# Nanobody side chains at the surface of a Lacticaseibacillus protein

The target is an FeS cluster biogenesis domain-containing protein from Lacticaseibacillus.

Target sequence: MELNVSAVAASRLAPMLHADKALILDINDGIGPYSRPSKTSGQAKFNLLILPRTNVPDVYDAHLDSPVGPVLIKSYTSGFFKAETELTVSGDHFAIVPGEPQLDPNVRLKFV

Starting nanobody, numbered sequentially along its chain: EVQLVESGGGLVQAGGSLRLSCVASGITISDDKMAWYRQPPGNERDWVATIFGTKTYYADSVKGRFTVSRDNAKNTLYLQMNSLEPEDTATYYCWDNDNDIWGQGTLVTVSS

In silico complex, binder last:
């Protein structure tokens, strides 16, 4: 199972992903320690999380293969990631495009 | 008026058990994504457990000791807490993710 990552997004992420770091693509759905509740239903909101590989919570139990290495996910969220789904950069922030329903045009990067 | 009201907190010795209740009024929670959070003194609010349909998810620190459940006839969410430790001392909050509603919290104090 794969995630497309644009060349621009990969170039921004790669320097932050040394050997002891993990990358998580987390949906703000109220499940997991970094998933904050949202007042708006109907649109998926995502965070990119960079943290020590030894600190990855068990809820992130699957991954997508990508140009920047494995991207950890909660396995039940895999249905959001279609073949055309791409992590990219929009302006000065990350985005996940395109998708149906529309995916997140403003993905927050967080170090935890 | 829509409201979540937690109860069942109190002082308990380490190794003991408590059951927290969260009674909903003004909404029906039977199909909602519901969660427990806790806020230790002087710290940020932490995710504890989530129930969605028949699926349950737990923070690593409580897995095997805590059980989230609900009783649809009573419109009530529960958190059974066993093998309590001093680190479990916190104010526990019930959250309805689908409606973005929080309870007022119930204090749990675990003495050594």
């Amino acid at each position: 199972m794969e995630l497309n990552v644009s060349a621009v997004a990969a170039s921004r992420l790669a320097p932050m992903l040394h050997a002891d770091k993990a990358l998580i693509l987390d949906i703000n759905d109220g499940i997991g320690p970094y998933s904050r509740p949202s007042k708006t239903s109907g649109q998926a909101k995502f965070n990119l999380l960079i943290l020590p590989r030894t600190n990855v919570p068990d809820v992130y139990d699957a991954h997508l293969d990508s140009p920047v290495g494995p991207v950890l996910i909660k396995s039940y969220t895999s249905g959001f990631f279609k073949a055309e789904t791409e992590l990219t950069v929009s302006g000065d922030h990350f985005a996940i495009v395109p998708g149906e329903p529309q995916l997140d045009p403003n993905v927050r990067l967080k170090f935890v | 008026e829509v409201q979540l009201v937690e109860s069942g907190g109190g002082l308990v010795q380490a190794g003991g058990s408590l059951r927290l209740s969260c009674v909903a009024s003004g909404i029906t929670i039977s199909d909602d994504k519901m969660a427990w959070y806790r806020q230790p003194p002087g710290n940020e609010r932490d995710w504890v457990a989530t129930i969605f349909g028949t699926k349950t998810y737990y923070a690593d620190s409580v897995k095997g000791r805590f059980t989230v459940s609900r009783d649809n006839a009573k419109n009530t969410l529960y958190l059974q807490m066993n093998s309590l430790e001093p680190e479990d001392t916190a104010t526990y909050y019930c959250w309805d993710n689908d409606n973005d509603i929080w309870g007022q919290g119930t204090l749990v104090t675990v003495s050594s």

All structures here are computed, and every effect on binding is judged from those models rather than measured.

## CDR2 and the start of CDR3

The first variant pairs T50S and Y57F in CDR2, and predicted target engagement falls sharply relative to the starting design. Originally, T50 hydrogen-bonds to the backbone of target G30 and packs on target I31, while Y57 lies against target I31 and Y76. The swaps remove a methyl group and a hydroxyl. No reliable pose emerges, so neither loss can be singled out, and the starting design stays.

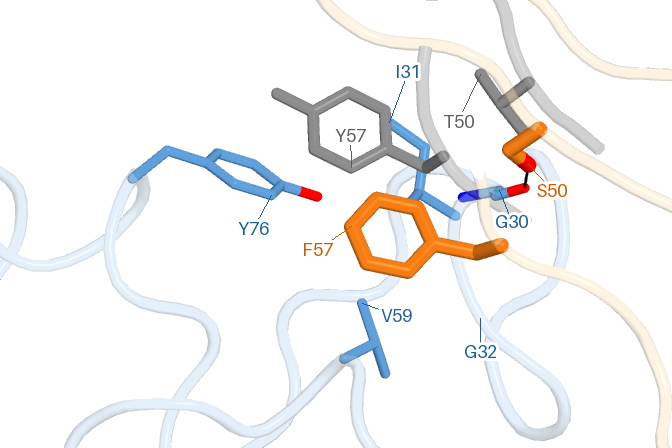
T50S and Y57F near target G30, I31 and Y76, with old side chains gray, new ones orange and target residues blue. These views use one predicted model apiece and draw its polar contacts as dashes; the text follows the consensus of the predictions, so the two can differ.

The predicted consequence of W95F, in CDR3, is stronger binding. Tryptophan rests on target G30 and P37, whereas phenylalanine keeps only P37. Aromatic faces stack well on proline rings, and the smaller ring may fit more easily, though the contacts alone do not explain the gain. This becomes the best design so far.

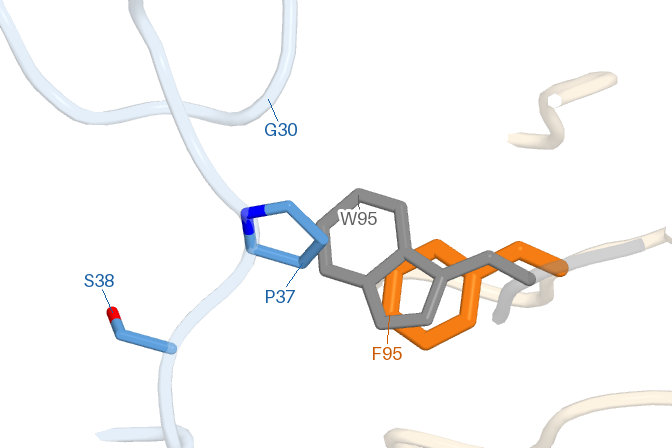
W95F beside target G30, P37 and S38.

The N97K swap in CDR3 seems to hurt badly in the model. N97 only grazes target D29, G30 and P37. Lysine packs against D29 without forming a salt bridge, and K33 in the binder's CDR1 loses its hydrogen bond to the D29 backbone. A second long, positive side chain may disturb the first, and N97 is kept.

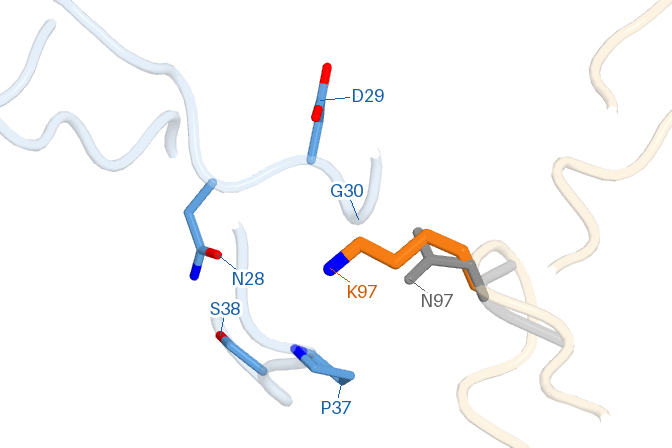
N97K near target D29, G30 and P37.

With F95A, predicted engagement is reduced relative to the best design so far. Alanine gives up the packing on target P37 and finds no lasting contact. Binder K33 and T50 also lose their bonds to the backbone of target D29 and G30, suggesting that the ring helps seat this whole loop. F95 stays.

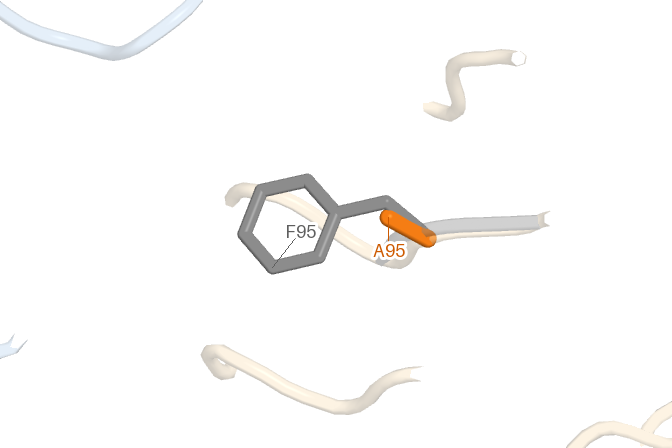
F95A, with the old binder laid onto the new pose and no target residue near enough to draw.

Combining F52I and Y57W in CDR2 greatly weakens predicted binding. F52 has no steady contact, but isoleucine reaches target Y76, as does binder K33. Tryptophan at 57 keeps Y76, trades target I31 for V59 and hydrogen-bonds to target D61. Meanwhile, binder K33, T50 and D60 lose their bonds to the backbone of target D29, G30 and D58. The new contacts apparently cannot repay those losses, and both swaps are dropped.

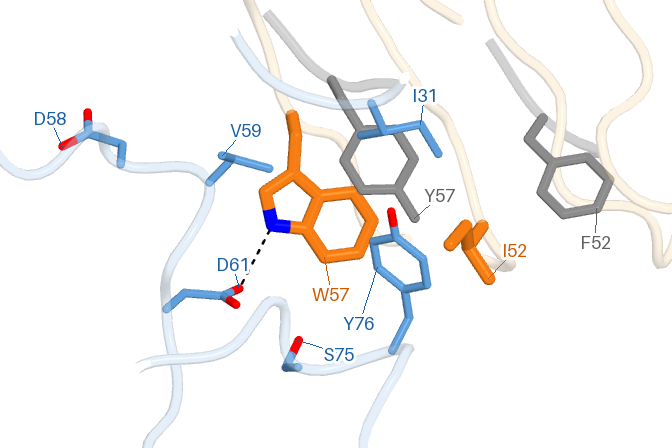
F52I and Y57W near target I31, V59, D61 and Y76.

## CDR3 and its neighbours

The F95Y and D98E swaps, both in CDR3, together seem to help in the model. Tyrosine keeps the packing on target P37 and adds a hydrogen bond to the backbone of target S38. D98 has no steady partner, but glutamate, one carbon longer, packs on target T40 and hydrogen-bonds to it. Binder N97 now bonds to the S38 backbone and pairs backbone to backbone with T40.

This network plausibly outweighs the loss of the bond from binder T50 to target G30, though the credit cannot be divided between the swaps. Both are carried forward in the best design so far.

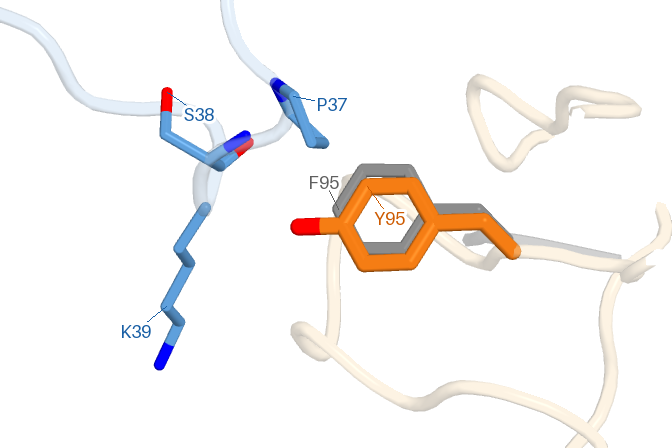
F95Y beside target P37, S38 and K39.

The effect of T50M in CDR2 is a steep drop in predicted engagement. Threonine still packs on target I31, but with methionine the complex cannot be modelled with confidence. The longer side chain may not fit where a compact one does, so T50 remains.

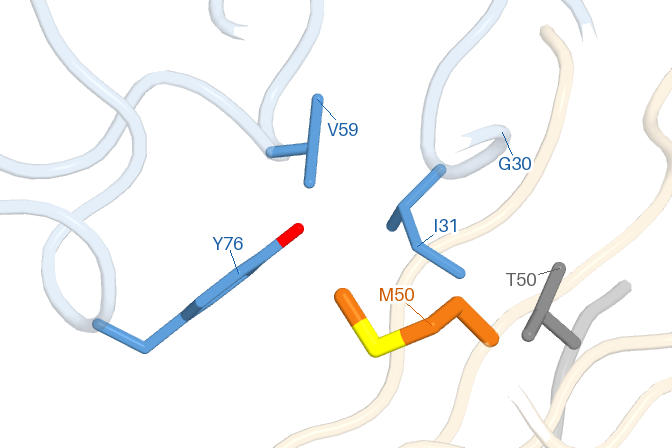
T50M near target G30, I31 and Y76.

The expected consequence of K33N with Y95F is much weaker binding. Asparagine preserves the CDR1 bond to the backbone of target D29, and binder T50 regains its bond to target G30. However, phenylalanine holds neither target P37 nor S38, framework Y37 leaves P37, and binder N97 loses its bonds to target S38 and T40. The missing hydroxyl is a plausible cause, although K33N may contribute. Neither swap is kept.

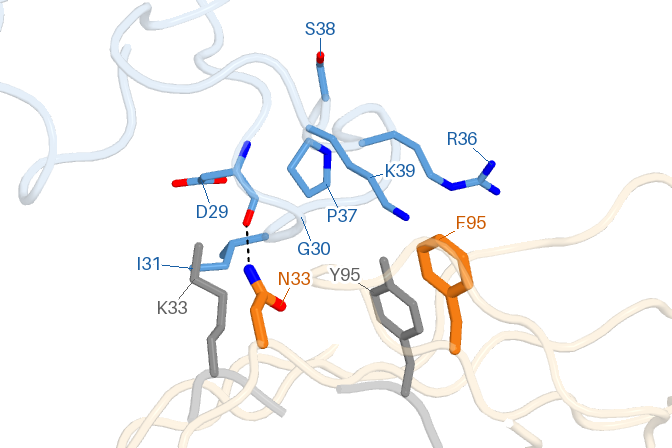
K33N and Y95F near target D29, P37 and S38.

Y95W together with N97L appears to do serious harm in the model. Tryptophan spreads over target D29, G30 and P37 without the bond to S38. Leucine, whose side chain cannot hydrogen-bond, leaves target S38 and T40 for I31. The pose shifts and binder E98 lets go of T40. Nonpolar packing seems a poor substitute for the polar network, and the variant is set aside.

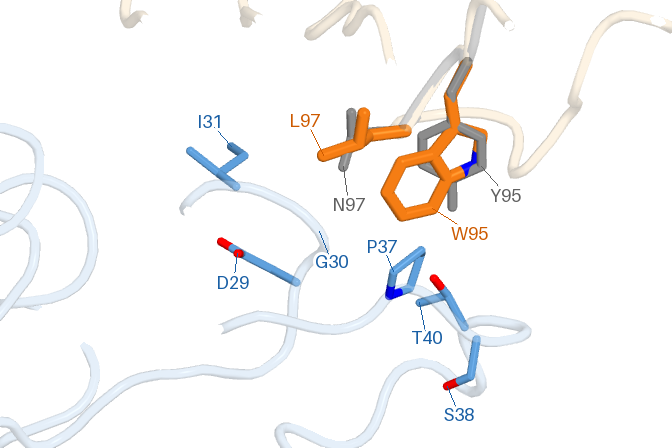
Y95W and N97L near target G30, I31, P37 and S38, with the old binder laid onto the new pose.

## CDR1 and the far end of CDR3

With K33A and D100S, predicted engagement falls far below that of the best design so far. K33 bonds to the backbone of target D29, which an alanine side chain cannot do. D100, in CDR3, lies against target K39, and serine is shorter and uncharged. The variant yields no trustworthy pose to separate these effects and is discarded.

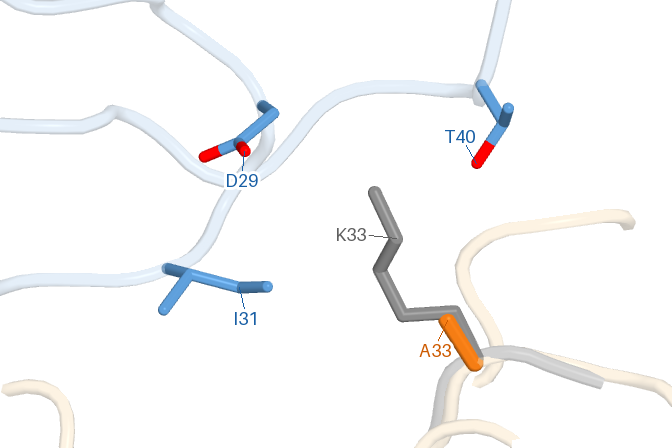
K33A near target D29, I31 and T40, with the variant laid onto the earlier design's pose.

Pairing Y95F with D100F markedly weakens predicted binding. F95 merely brushes target D29 instead of holding P37 and S38. F100 leaves target K39, packs on D29 and A44, and bonds through its backbone to target S41. In this shifted pose, binder N97 and E98 lose their hydrogen bonds to target S38 and T40, which probably costs more than the new ring supplies. Y95 and D100 stay.

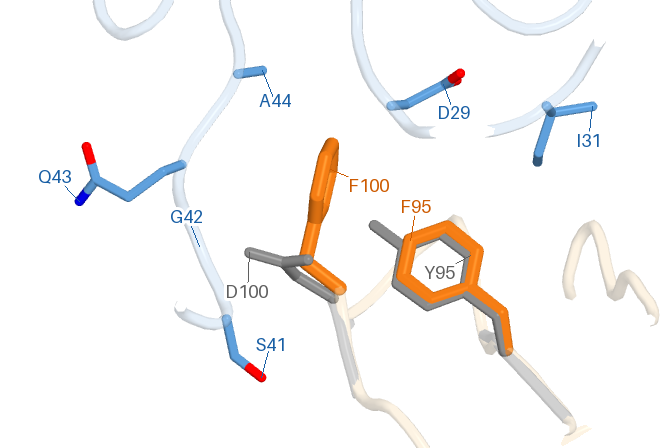
Y95F and D100F near target D29, S41 and A44, with the old binder laid onto the new pose.

The K33R and E98K swaps seem very damaging in the model. Arginine retains the positive charge but only skims target D29 and I31, without lysine's backbone bond. K98 reverses a charge and loses hold of target T40, perhaps because lysine cannot accept a hydrogen bond as glutamate can. Binder Y95 also loses its bond to target S38, and N97 its pairing with T40. Neither swap is retained.

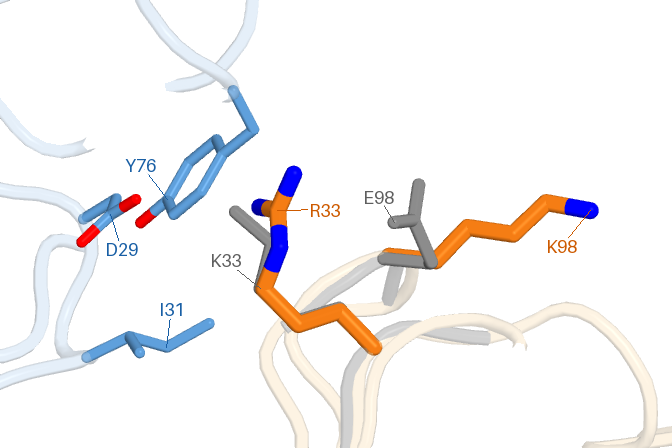
K33R and E98K with target D29, I31 and Y76, the old binder laid onto the new pose.

On its own, D100T greatly reduces predicted engagement. Aspartate packs on target K39, whereas the threonine variant has no dependable pose. A negative charge beside that lysine may matter, although no salt bridge is modelled there. D100 is kept.

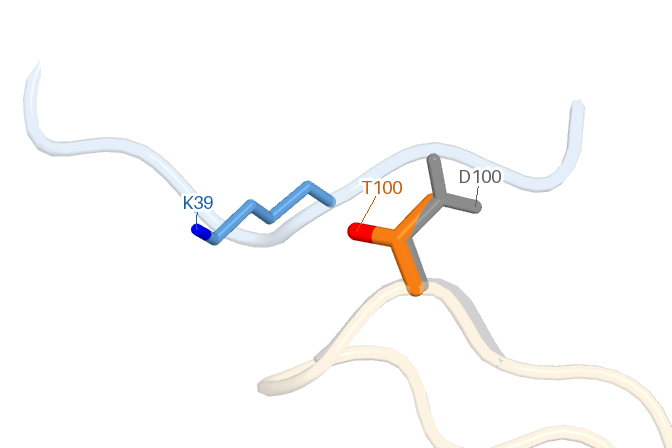
D100T beside target K39, with the variant laid onto the earlier design's pose.

## The P37 contact and CDR2

The predicted consequence of Y95W with E98N is far weaker binding. Tryptophan covers target G30 and P37 but makes no bond to S38, and the shorter asparagine has no lasting contact with target T40. Binder N97, though unchanged, loses both S38 and T40, suggesting that it depends on its neighbours for placement. The pair is dropped.

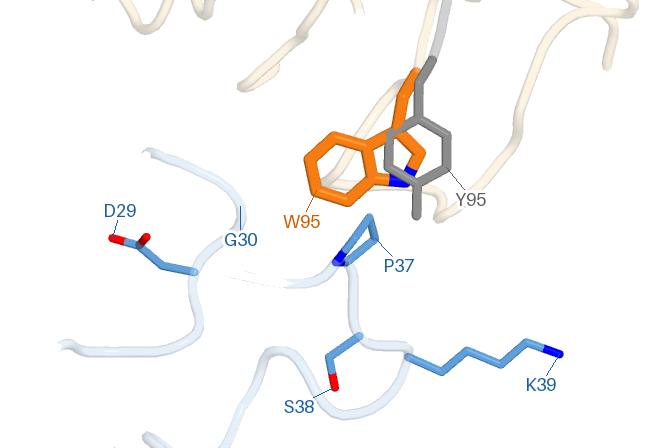
Y95W near target G30, P37 and S38.

T50S combined with Y95H appears to hurt greatly in the model. Serine keeps the packing on target I31, and both it and framework W47 bond to the backbone of target G30. Histidine stays on target P37 but misses S38, probably for lack of reach. Binder N97 loses target S38 and T40, and framework D60 leaves target P57. The bonds to G30 seem not to compensate, and neither swap is adopted.

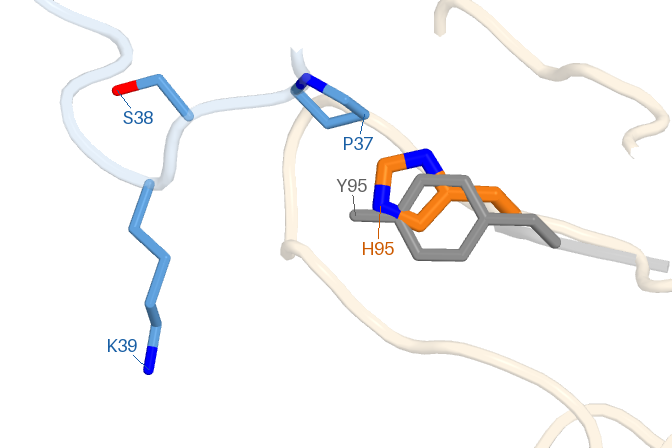
Y95H beside target P37, S38 and K39.

Y95W alone cuts predicted engagement sharply relative to the best design so far. Tryptophan packs on target G30 and P37 but forfeits the S38 bond. The pose shifts, binder N97 loses target S38 and T40, and binder D60 no longer packs on target D58. This swap is enough to undo those contacts, suggesting that tyrosine's shape and hydroxyl matter more than ring area. Y95 stays.

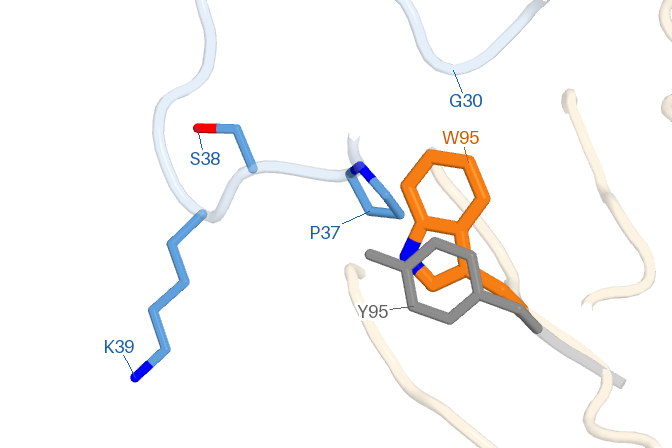
Y95W with target G30, P37, S38 and K39.

Y57L with D100L leaves predicted binding much weaker. The swaps remove the CDR2 ring lying on target I31 and Y76 and the acidic side chain beside target K39. No convincing pose forms. Since a different swap at 100 is harmful alone, the cost of Y57L remains unknown, and both are left out.

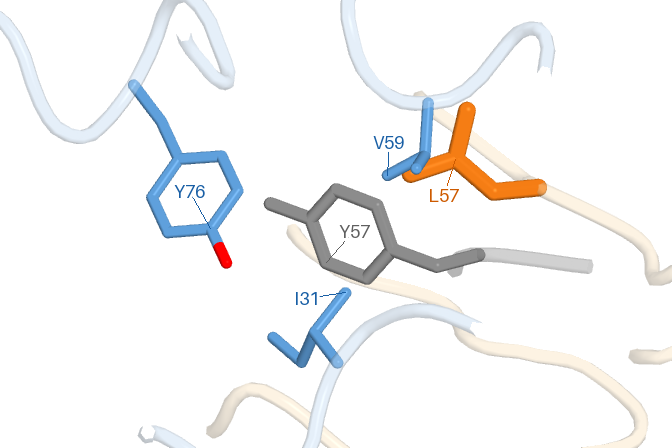
Y57L near target I31, V59 and Y76.

## The resulting design

The best design overall is the F95Y and D98E variant, which differs from the start by W95Y and D98E. Its predicted binding is far better than the starting design's, and its modelled interface is moderately confident.

Final sequence: EVQLVESGGGLVQAGGSLRLSCVASGITISDDKMAWYRQPPGNERDWVATIFGTKTYYADSVKGRFTVSRDNAKNTLYLQMNSLEPEDTATYYCYDNENDIWGQGTLVTVSS

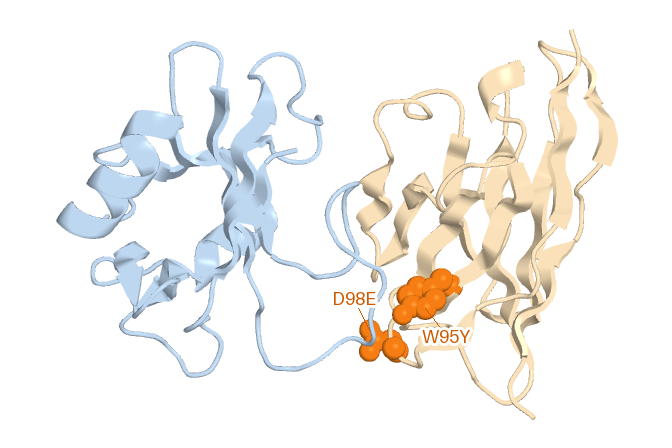
The whole final complex, with the target pale blue, the binder pale orange and side chains that differ from the start as orange spheres.

## What this target wants from a binder

The predictions favor a CDR3 that follows the target loop from P37 to T40. Binder position 95 does best with tyrosine, whose ring packs on P37 while its hydroxyl can reach the S38 backbone. A small polar N97 bonds to S38 and T40, the longer acidic E98 reaches T40, and D100 sits against K39. Framework Y37 and W102 add aromatic packing on target P37.

At target D29 to P33, the models favor keeping binder K33 as a hydrogen-bond donor to the D29 backbone, with compact T50 and aromatic Y57 on I31. Y57 also meets the helical target residue Y76. The evidence for K33 and Y57 is less direct, since neither is changed alone. Framework W47 covers target I31 to P33, D60 contacts target P57 and D58 despite the nearby like charge, and K63 forms a salt bridge with D58, but these three positions are untested.

The predictions argue against methionine at 50, alanine or tryptophan at 95, lysine at 97 and threonine at 100. More broadly, they disfavor gaining packing at the expense of hydrogen bonds to the target's backbone, especially at S38 and T40.